# Fitting a nanobody to the helices of an ArpU family regulator

How does a binder cover a surface where greasy side chains sit right beside charged and polar ones? Burying hydrocarbon is generally favorable, but a polar group stripped of water needs a new partner. A largely helical site on an ArpU family transcriptional regulator from Paenibacillus antarcticus poses this problem, and the binder here is a nanobody. All structures are computed, and every verdict on binding is a prediction drawn from a modeled interface, with nothing measured.

Target sequence: MGAMEQLELFPKATESDIELAIQFLIEYPEMMAALKAMDRIGELSPSQKLLYASYKDKVETINIAVSSIIDEEVKDIIQHRYFKVSRRKYTVMRFQGKMSESTIDRRIEKGLITITNTLKVAGII

Starting nanobody: QVQLQESGGGLVQAGGSLRLSCAASGSILSLSAMGWYRQAPGKQREFVAISRSSKALYAGSVKGRFTISRDNAKNTVYLQMNSLEPEDTAVYYCNVNQNLQGYWGQGTQVTVSA

Here is the predicted structure of the unmutated complex.
């Protein structure tokens, strides 16, 4: 039974962590739309204020996580896959002239690992 | 379009302190996050600190020594760096993250001598 020091010492994304991160990426546009709608209202109920704070934290952290992807090609593929289209096949079609489908999948995975690690450190996951 | 201007870098002895500033101008969104990265010679750029509306995030190597703060009225982020070590020597880059985009300044040199 080793001491569980910190996730920062062993910031390794599990498969379930990655699946949860993907769910947050998919929800990002909806959270953005909700924040914009609540900005227009101006006066929020206590429950709306809690939701607003939660959504704002998630949106800000997703912006950081995507920006933290250093490899520009990986970042481009992630941005296309999760924020430009809704289905993997469209990303494959977009990038297959430059690299194999298996390479596209590996780069998506690399980007997701980076994003997941950021979300874990931030306490979103 | 976002423009970032860092200042406050310089030469300091180990154990000393520096305060970096970064003023952002242009189209800064309300849902923006501002922070700092650094790059030492021959190394990849690494995360230092990010200011969020909730709790700020710090790299483990700077936690407890560096403090990030933000003045939203001025769109300016600050990095107070205490107990500086030679390993903190790097170019420090200001960063704004908004709408899934990252914007970067030109950097400010921080040099910590023994």
């Amino acid at each position: 039974m080793g001491a569980m020091e910190q996730l920062e010492l062993f910031p390794k994304a599990t498969e379930s962590d990655i699946e949860l991160a993907i769910q947050f990426l998919i929800e990002y546009p909806e959270m953005m739309a909700a924040l914009k709608a609540m900005d227009r209202i101006g006066e929020l109920s206590p429950s709306q204020k809690l939701l607003y704070a939660s959504y704002k934290d998630k949106v800000e952290t997703i912006n950081i996580a995507v920006s933290s992807i250093i490899d520009e090609e990986v970042k481009d593929i992630i941005q296309h896959r999760y924020f430009k289209v809704s289905r993997r096949k469209y990303t494959v079609m977009r990038f297959q002239g430059k690299m194999s489908e298996s390479t596209i999948d590996r780069r998506i995975e690399k980007g997701l690992i980076t994003i997941t690690n950021t979300l874990k450190v931030a306490g979103i996951i | 379009q976002v423009q970032l201007q860092e200042s406050g870098g310089g030469l300091v002895q180990a154990g000393g302190s520096l305060r970096l500033s970064c003023a952002a101008s242009g189209s800064i969104l309300s849902l923006s996050a501002m922070g700092w990265y650094r790059q030492a010679p021959g190394k990849q750029r690494e995360f230092v600190a990010i200011s969020r509306s909730s709790k700020a995030l710090y790299a483990g190597s700077v936690k407890g020594r560096f403090t990030i703060s933000r003045d939203n009225a001025k769109n300016t982020v600050y990095l107070q760096m205490n107990s500086l070590e030679p390993e903190d020597t790097a170019v420090y880059y200001c960063n704004v993250n908004q709408n899934l985009q990252g914007y970067w300044g030109q950097g400010t040199q921080v040099t910590v001598s023994a």

Residues are numbered sequentially along each chain, without an antibody numbering scheme. Every swap is in the nanobody, whose binding loops are CDR1, CDR2 and CDR3. Each design is built from and compared with the template, meaning the best design so far.

## Design 1: N97M and L100Q

Q: In CDR3, N97M trades an amide for a thioether, and L100Q trades hydrocarbon for an amide. How does the pair fare?

A: Predicted affinity falls sharply. In the template, N97 lies against the target's N63, I64 and S67 and hydrogen-bonds to S67, while L100 nestles among the target's Y28, V66 and F83. The variant cannot be placed reliably, so its contacts are unknown. Losing a hydrogen bond and putting an amide in a greasy patch are both plausible costs. Neither swap is kept.

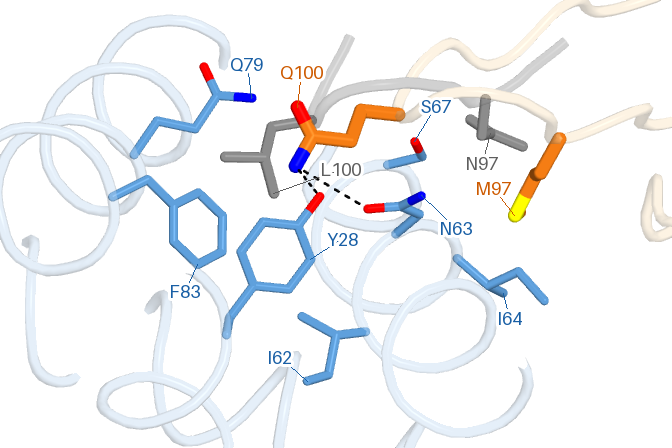
N97M and L100Q, with old side chains in gray, new ones in orange and target residues in blue, including Y28, N63, S67 and F83. In every panel, a dashed line is a polar contact in that particular model; a bond that most other predictions lack is treated as absent in the text.

## Design 2: S53H

Q: What happens when S53H puts an imidazole ring in CDR2?

A: The design ranks worse. The binder's S53 touches the target's K56 and hydrogen-bonds to its E60 through both backbone and side chain. Histidine keeps the K56 contact and the backbone bond and reaches the target's A53, but the side-chain bond disappears. The binder's N97 also stops resting against the target's S67. The small hydroxyl seems the better partner for the carboxylate, and serine stays.

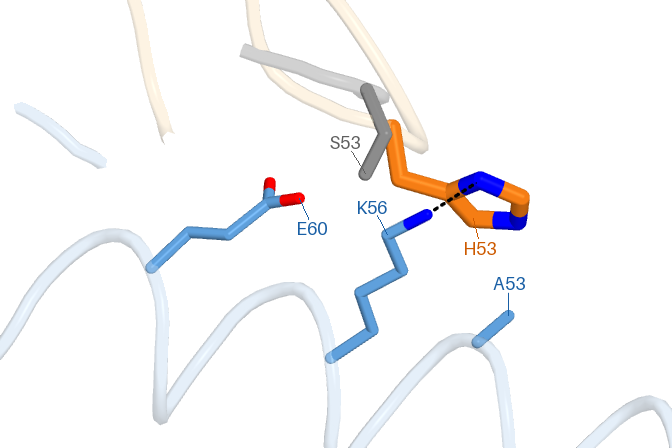
S53H beside the target's A53, K56 and E60.

## Design 3: L31F and R52L

Q: L31F adds an aromatic ring to CDR1, and R52L removes a positive charge from CDR2. Where does computed binding go?

A: It goes up. F31 covers the same target residues as leucine, M32, L35, K56 and V59, though the backbone hydrogen bond to the target's N63 is gone. R52 has a salt bridge to the target's D57, a hydrogen bond to T61 and contact with I64, whereas leucine only grazes E60 and T61. Elsewhere, the binder's K55 gains a hydrogen bond to the backbone of the target's A122, and its N97 loses close contact with S67.

The ring may fill its hydrophobic patch better, and the salt bridge may barely repay the cost of shedding water. Neither swap can be credited alone. Both enter the template.

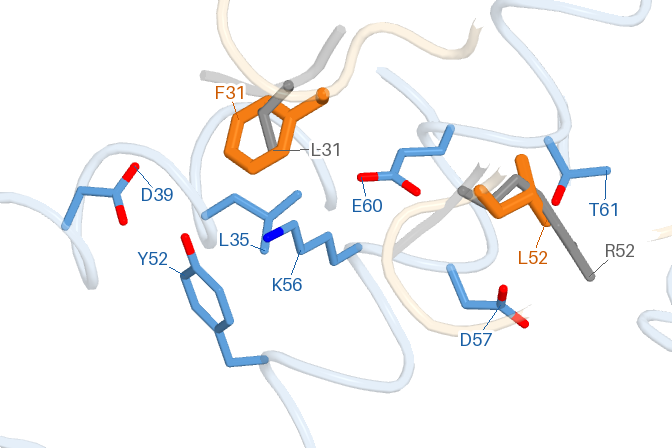
L31F and R52L among the target's L35, K56, D57, E60 and T61.

## Design 4: S53R and N97L

Q: How does the template respond to S53R in CDR2 together with N97L in CDR3?

A: The result is far inferior by the score, and no dependable model of the complex emerges. Arginine might seem a natural partner for the target's E60, but it is much longer than the serine already bonded there. Leucine at 97 could suit the target's I64, yet offers nothing polar to the neighboring N63. Either swap could be responsible, and both are dropped.

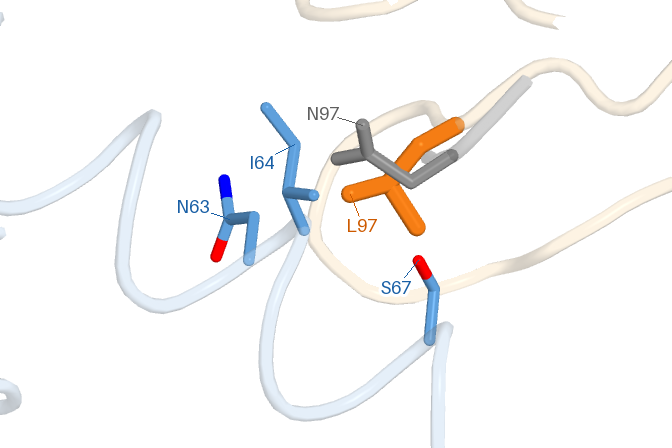
N97L near the target's N63, I64 and S67.

## Design 5: N97T and L100F

Q: What comes of pairing N97T with L100F in CDR3?

A: Computed binding goes down. T97 touches the target's N63 and I64, as asparagine does. F100 keeps leucine's contacts with the target's Y28, V66 and F83 and spreads to I62, N63 and Q79, but loses the backbone hydrogen bond to Q79. The binder's S54 gains a backbone bond to the target's D57. Broader contact does not ensure a better fit: the ring may nudge the loop out of position, although threonine could share the blame. The template stands.

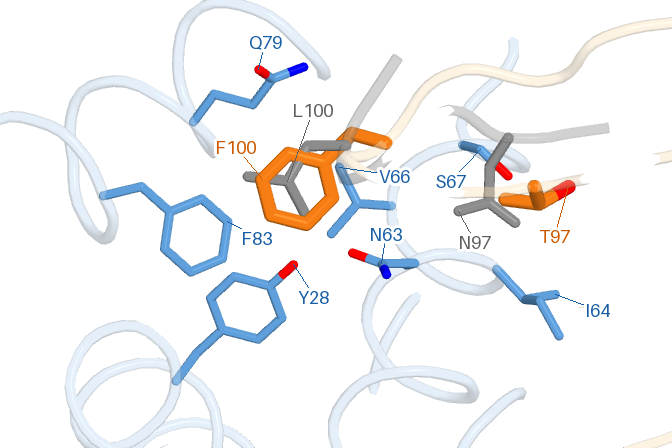
N97T and L100F with the target's Y28, N63, I64, V66, Q79 and F83.

## Design 6: L52F

Q: L52F enlarges a hydrophobic side chain in CDR2. What is the effect?

A: The design ranks far worse. Where leucine just brushes the target's E60 and T61, phenylalanine presses against E60, I64 and A122, and the binder's F31 also meets E60. However, the binder's S53 and S54 lose their side-chain hydrogen bonds to the target's E60 and D57, respectively. The ring appears to win its contacts by disturbing the polar pairings next door. Leucine remains.

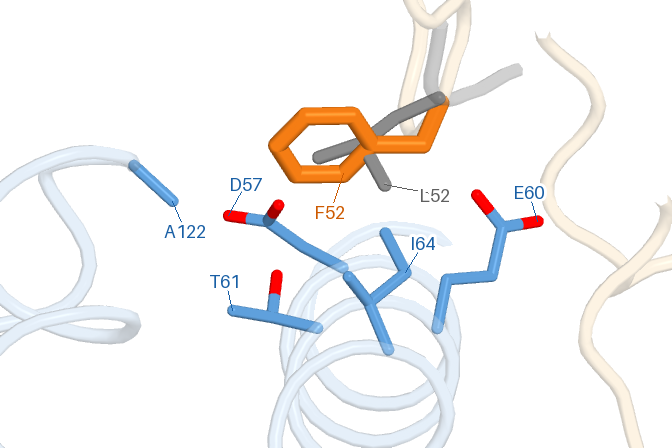
L52F with the target's D57, E60, T61, I64 and A122.

## Design 7: A33Q

Q: How does A33Q, which lengthens a CDR1 side chain and makes it polar, affect the prediction?

A: Predicted affinity drops steeply. The methyl group of A33 sits against the target's I64, and with glutamine the binder's position becomes uncertain. The likely explanation is a snug, nonpolar spot with neither room nor a partner for an amide. Alanine is retained.

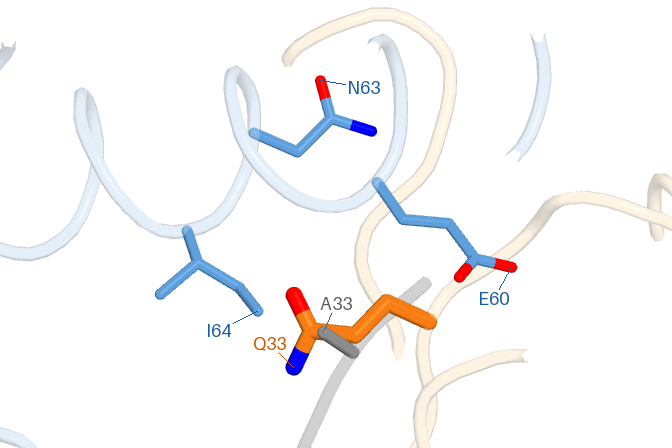
A33Q near the target's E60, N63 and I64.

## Design 8: L52F and Y58P

Q: What if L52F is accompanied by a second CDR2 swap, Y58P?

A: The pair is much inferior by the score and yields no trustworthy pose. The binder's Y58 has no consistent contact with the target, but proline removes a backbone NH and could distort the strand supporting the loop. Since L52F already fares badly alone, the cost of proline is unclear. Both are discarded.

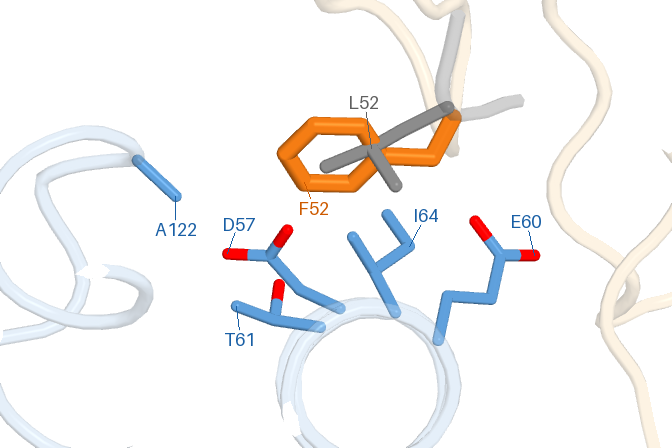
L52F alongside the target's D57, E60, T61, I64 and A122.

## Design 9: L57M

Q: L57M exchanges a branched CDR2 side chain for an unbranched one. How does it rank?

A: It ranks about level with the template. Both leucine and methionine rest against A122, near the end of the target chain. Similar size and hydrophobicity probably let them do the same job. With nothing gained, leucine stays.

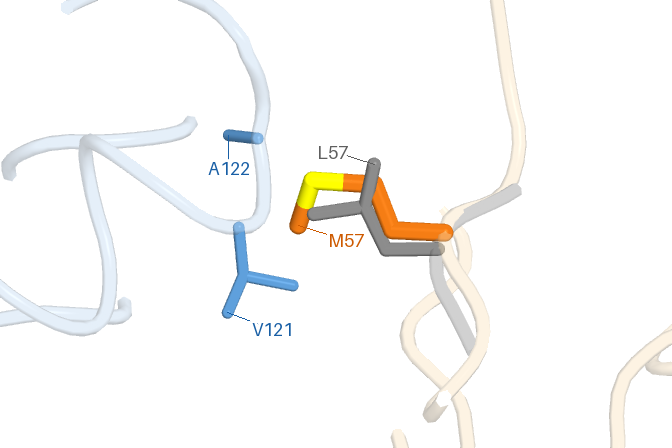
L57M beside the target's V121 and A122.

## Design 10: L52N

Q: What does L52N, a polar swap of similar size in CDR2, do?

A: Computed binding goes down a long way, and the complex can no longer be modeled with confidence. Leucine's light contact with the target's E60 and T61 does little to explain so large a loss. Perhaps its hydrocarbon fills space or shapes the loop, as the stem of the original arginine might also do, while a short amide cannot. The swap is rejected.

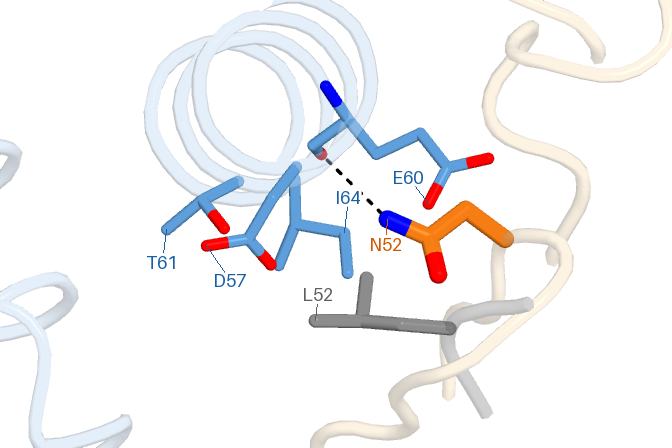
L52N near the target's D57, E60, T61 and I64.

## Design 11: G102A

Q: G102A adds a single methyl group to CDR3. What follows?

A: Predicted affinity rises. Glycine and alanine both only skim the target's S67, and the binder's N97 loses contact with the target's N63, so the contacts do not account for the gain. Alanine restricts backbone motion more than glycine and may help hold the loop in a suitable shape. G102A joins the template.

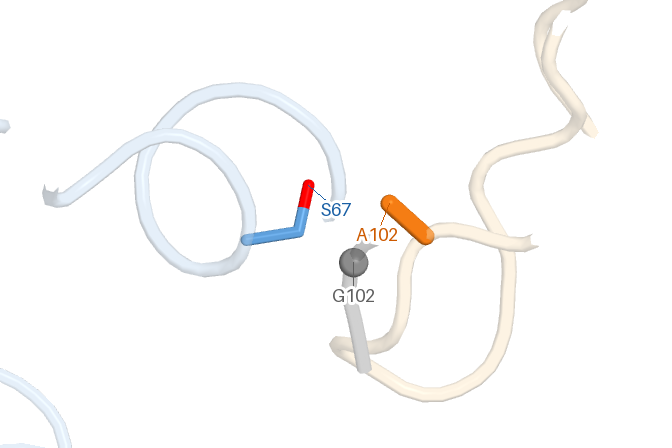
G102A next to the target's S67.

## Design 12: S30V and L57F

Q: S30V in CDR1 and L57F in CDR2 both add hydrophobic bulk. How do they rank together?

A: They rank much worse. The binder's S30 hydrogen-bonds to the target's D39 and Y52, and through its backbone to K56. Valine has no hydroxyl and keeps no lasting contact. The binder's F57 still touches the target's A122, as leucine does. The lost bonds make S30V the likelier culprit, though the swaps are not tested separately. Neither is carried forward.

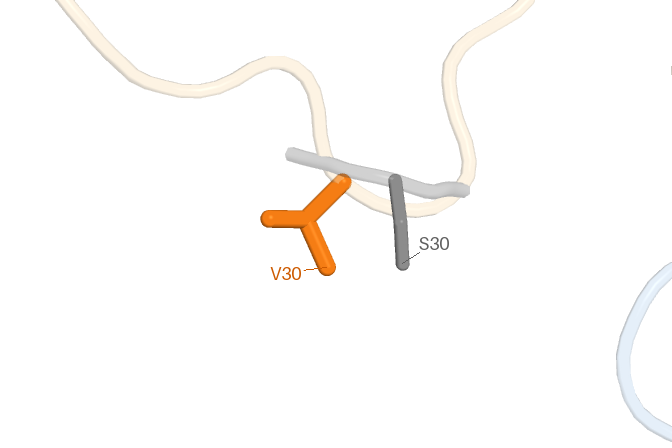
S30V, with the old binder laid onto the new pose and no target residue close enough to be drawn.

## Design 13: N97H

Q: What is the result of N97H, which replaces an amide with a polar ring in CDR3?

A: It is superior by the score. In the current template, N97 touches the target's I64 and hydrogen-bonds to S67. Histidine preserves both interactions and restores contact with the target's N63. Imidazole seems to suit this mixed surface by offering a flat face for packing and a nitrogen for hydrogen bonding. The template now includes N97H.

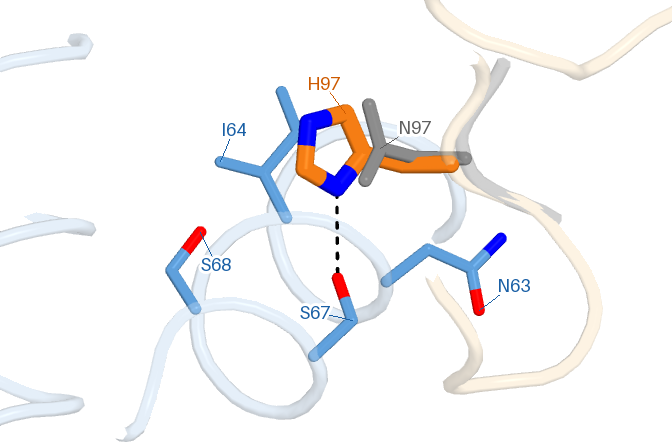
N97H with the target's N63, I64, S67 and S68.

## Design 14: L57S

Q: How does the design fare when L57S shortens a CDR2 side chain to a small alcohol?

A: Predicted affinity falls by a wide margin. The binder's L57 reaches the target's A122, while serine makes no steady contact. Given that methionine serves about as well as leucine, this position appears to need enough hydrocarbon to span the gap. Leucine is kept.

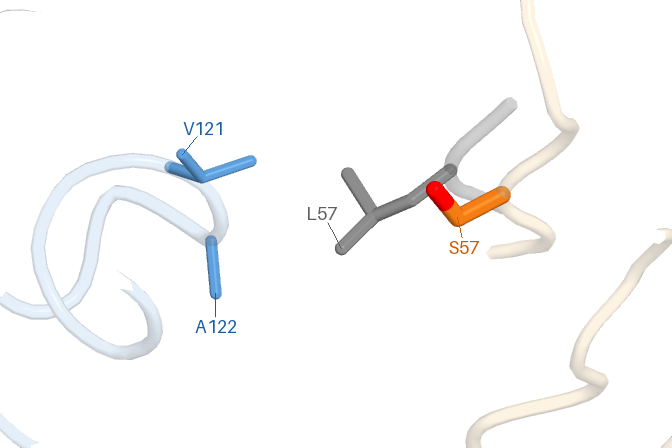
L57S near the target's V121 and A122.

## Design 15: S54Y and L100V

Q: S54Y enlarges a CDR2 residue while L100V shrinks one in CDR3. What is the net effect?

A: The design ranks far worse, with no reliable placement on the target. Tyrosine would move the hydroxyl far from where S54 bonds to the target's D57. Valine may be too short to fill the space among the target's Y28, V66 and F83. These possible costs cannot be separated, and the template is unchanged.

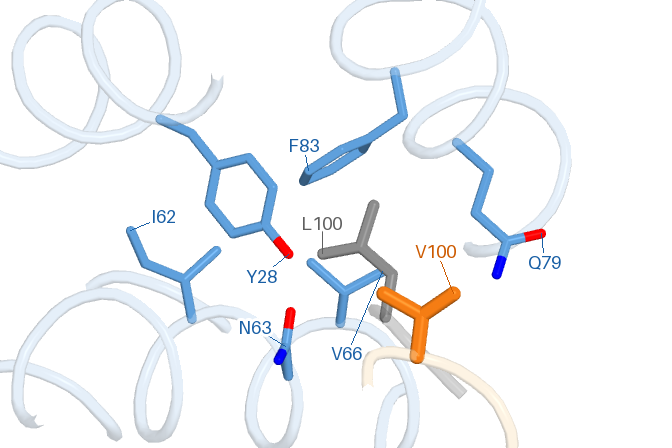
L100V with the target's Y28, V66, Q79 and F83.

## Design 16: S32T and L100H

Q: Where do S32T in CDR1 and L100H in CDR3 take computed binding?

A: It goes down. Serine and threonine at 32 both make only glancing contact with the target's E60. H100 retains leucine's contacts with the target's Y28, V66 and F83 and its backbone bonds to N63 and Q79, adding packing and a side-chain hydrogen bond with Q79. The contacts alone do not explain the decline. Burying a polar ring may cost more than the new bond returns, though S32T could contribute. Both swaps are left out.

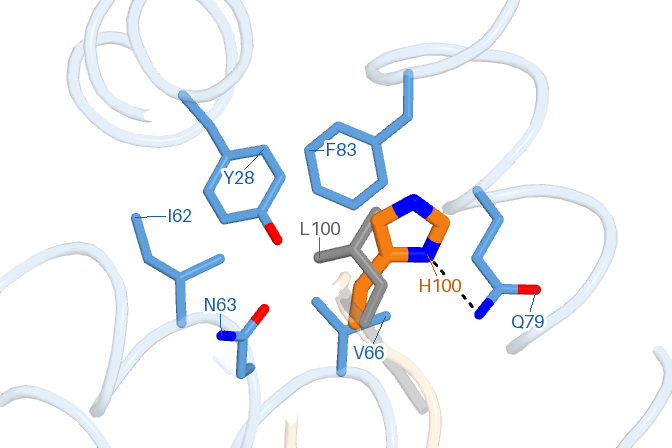
L100H among the target's Y28, N63, V66, Q79 and F83.

## The best design

Design 13 is the overall best, carrying L31F, R52L, G102A and N97H. It ranks far better than the starting nanobody, and its interface is predicted with confidence.

Final nanobody: QVQLQESGGGLVQAGGSLRLSCAASGSILSFSAMGWYRQAPGKQREFVAISLSSKALYAGSVKGRFTISRDNAKNTVYLQMNSLEPEDTAVYYCNVHQNLQAYWGQGTQVTVSA

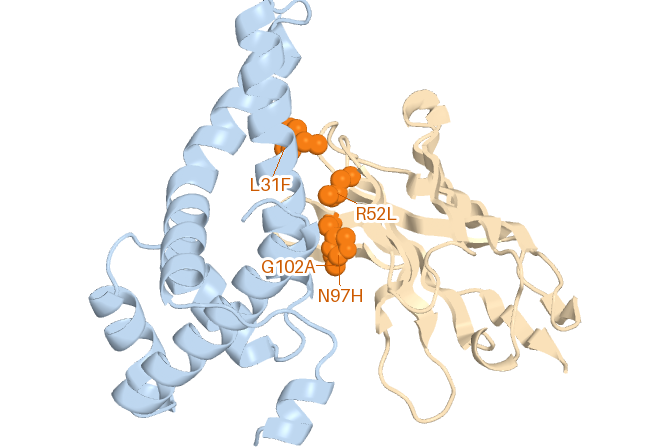
The final complex, with the target in pale blue, the binder in pale orange and side chains that differ from the start as orange spheres.

## What this target wants from a binder

The predictions favor hydrophobic side chains of the right size. The binder's F31 covers the target's M32, L35, K36, K56 and V59, while L100 sits among Y28, V66 and F83, its backbone bonded to N63 and Q79. Every design replacing L100 ranks worse, though each carries a second swap. The binder's A33, I50 and L52 gather around the target's I64, and leucine or methionine at binder position 57 reaches A122.

For the polar surface, the predictions favor serines at binder positions 30, 53 and 54, paired respectively with the target's D39 and Y52, E60, and D57. Histidine at 97 combines packing with a hydrogen bond to the target's S67, and alanine is preferred to glycine at 102.

The models argue against glutamine at binder position 33, phenylalanine or asparagine at 52, and serine at 57. They also discourage extra bulk that gains contact with the target at the expense of existing hydrogen bonds.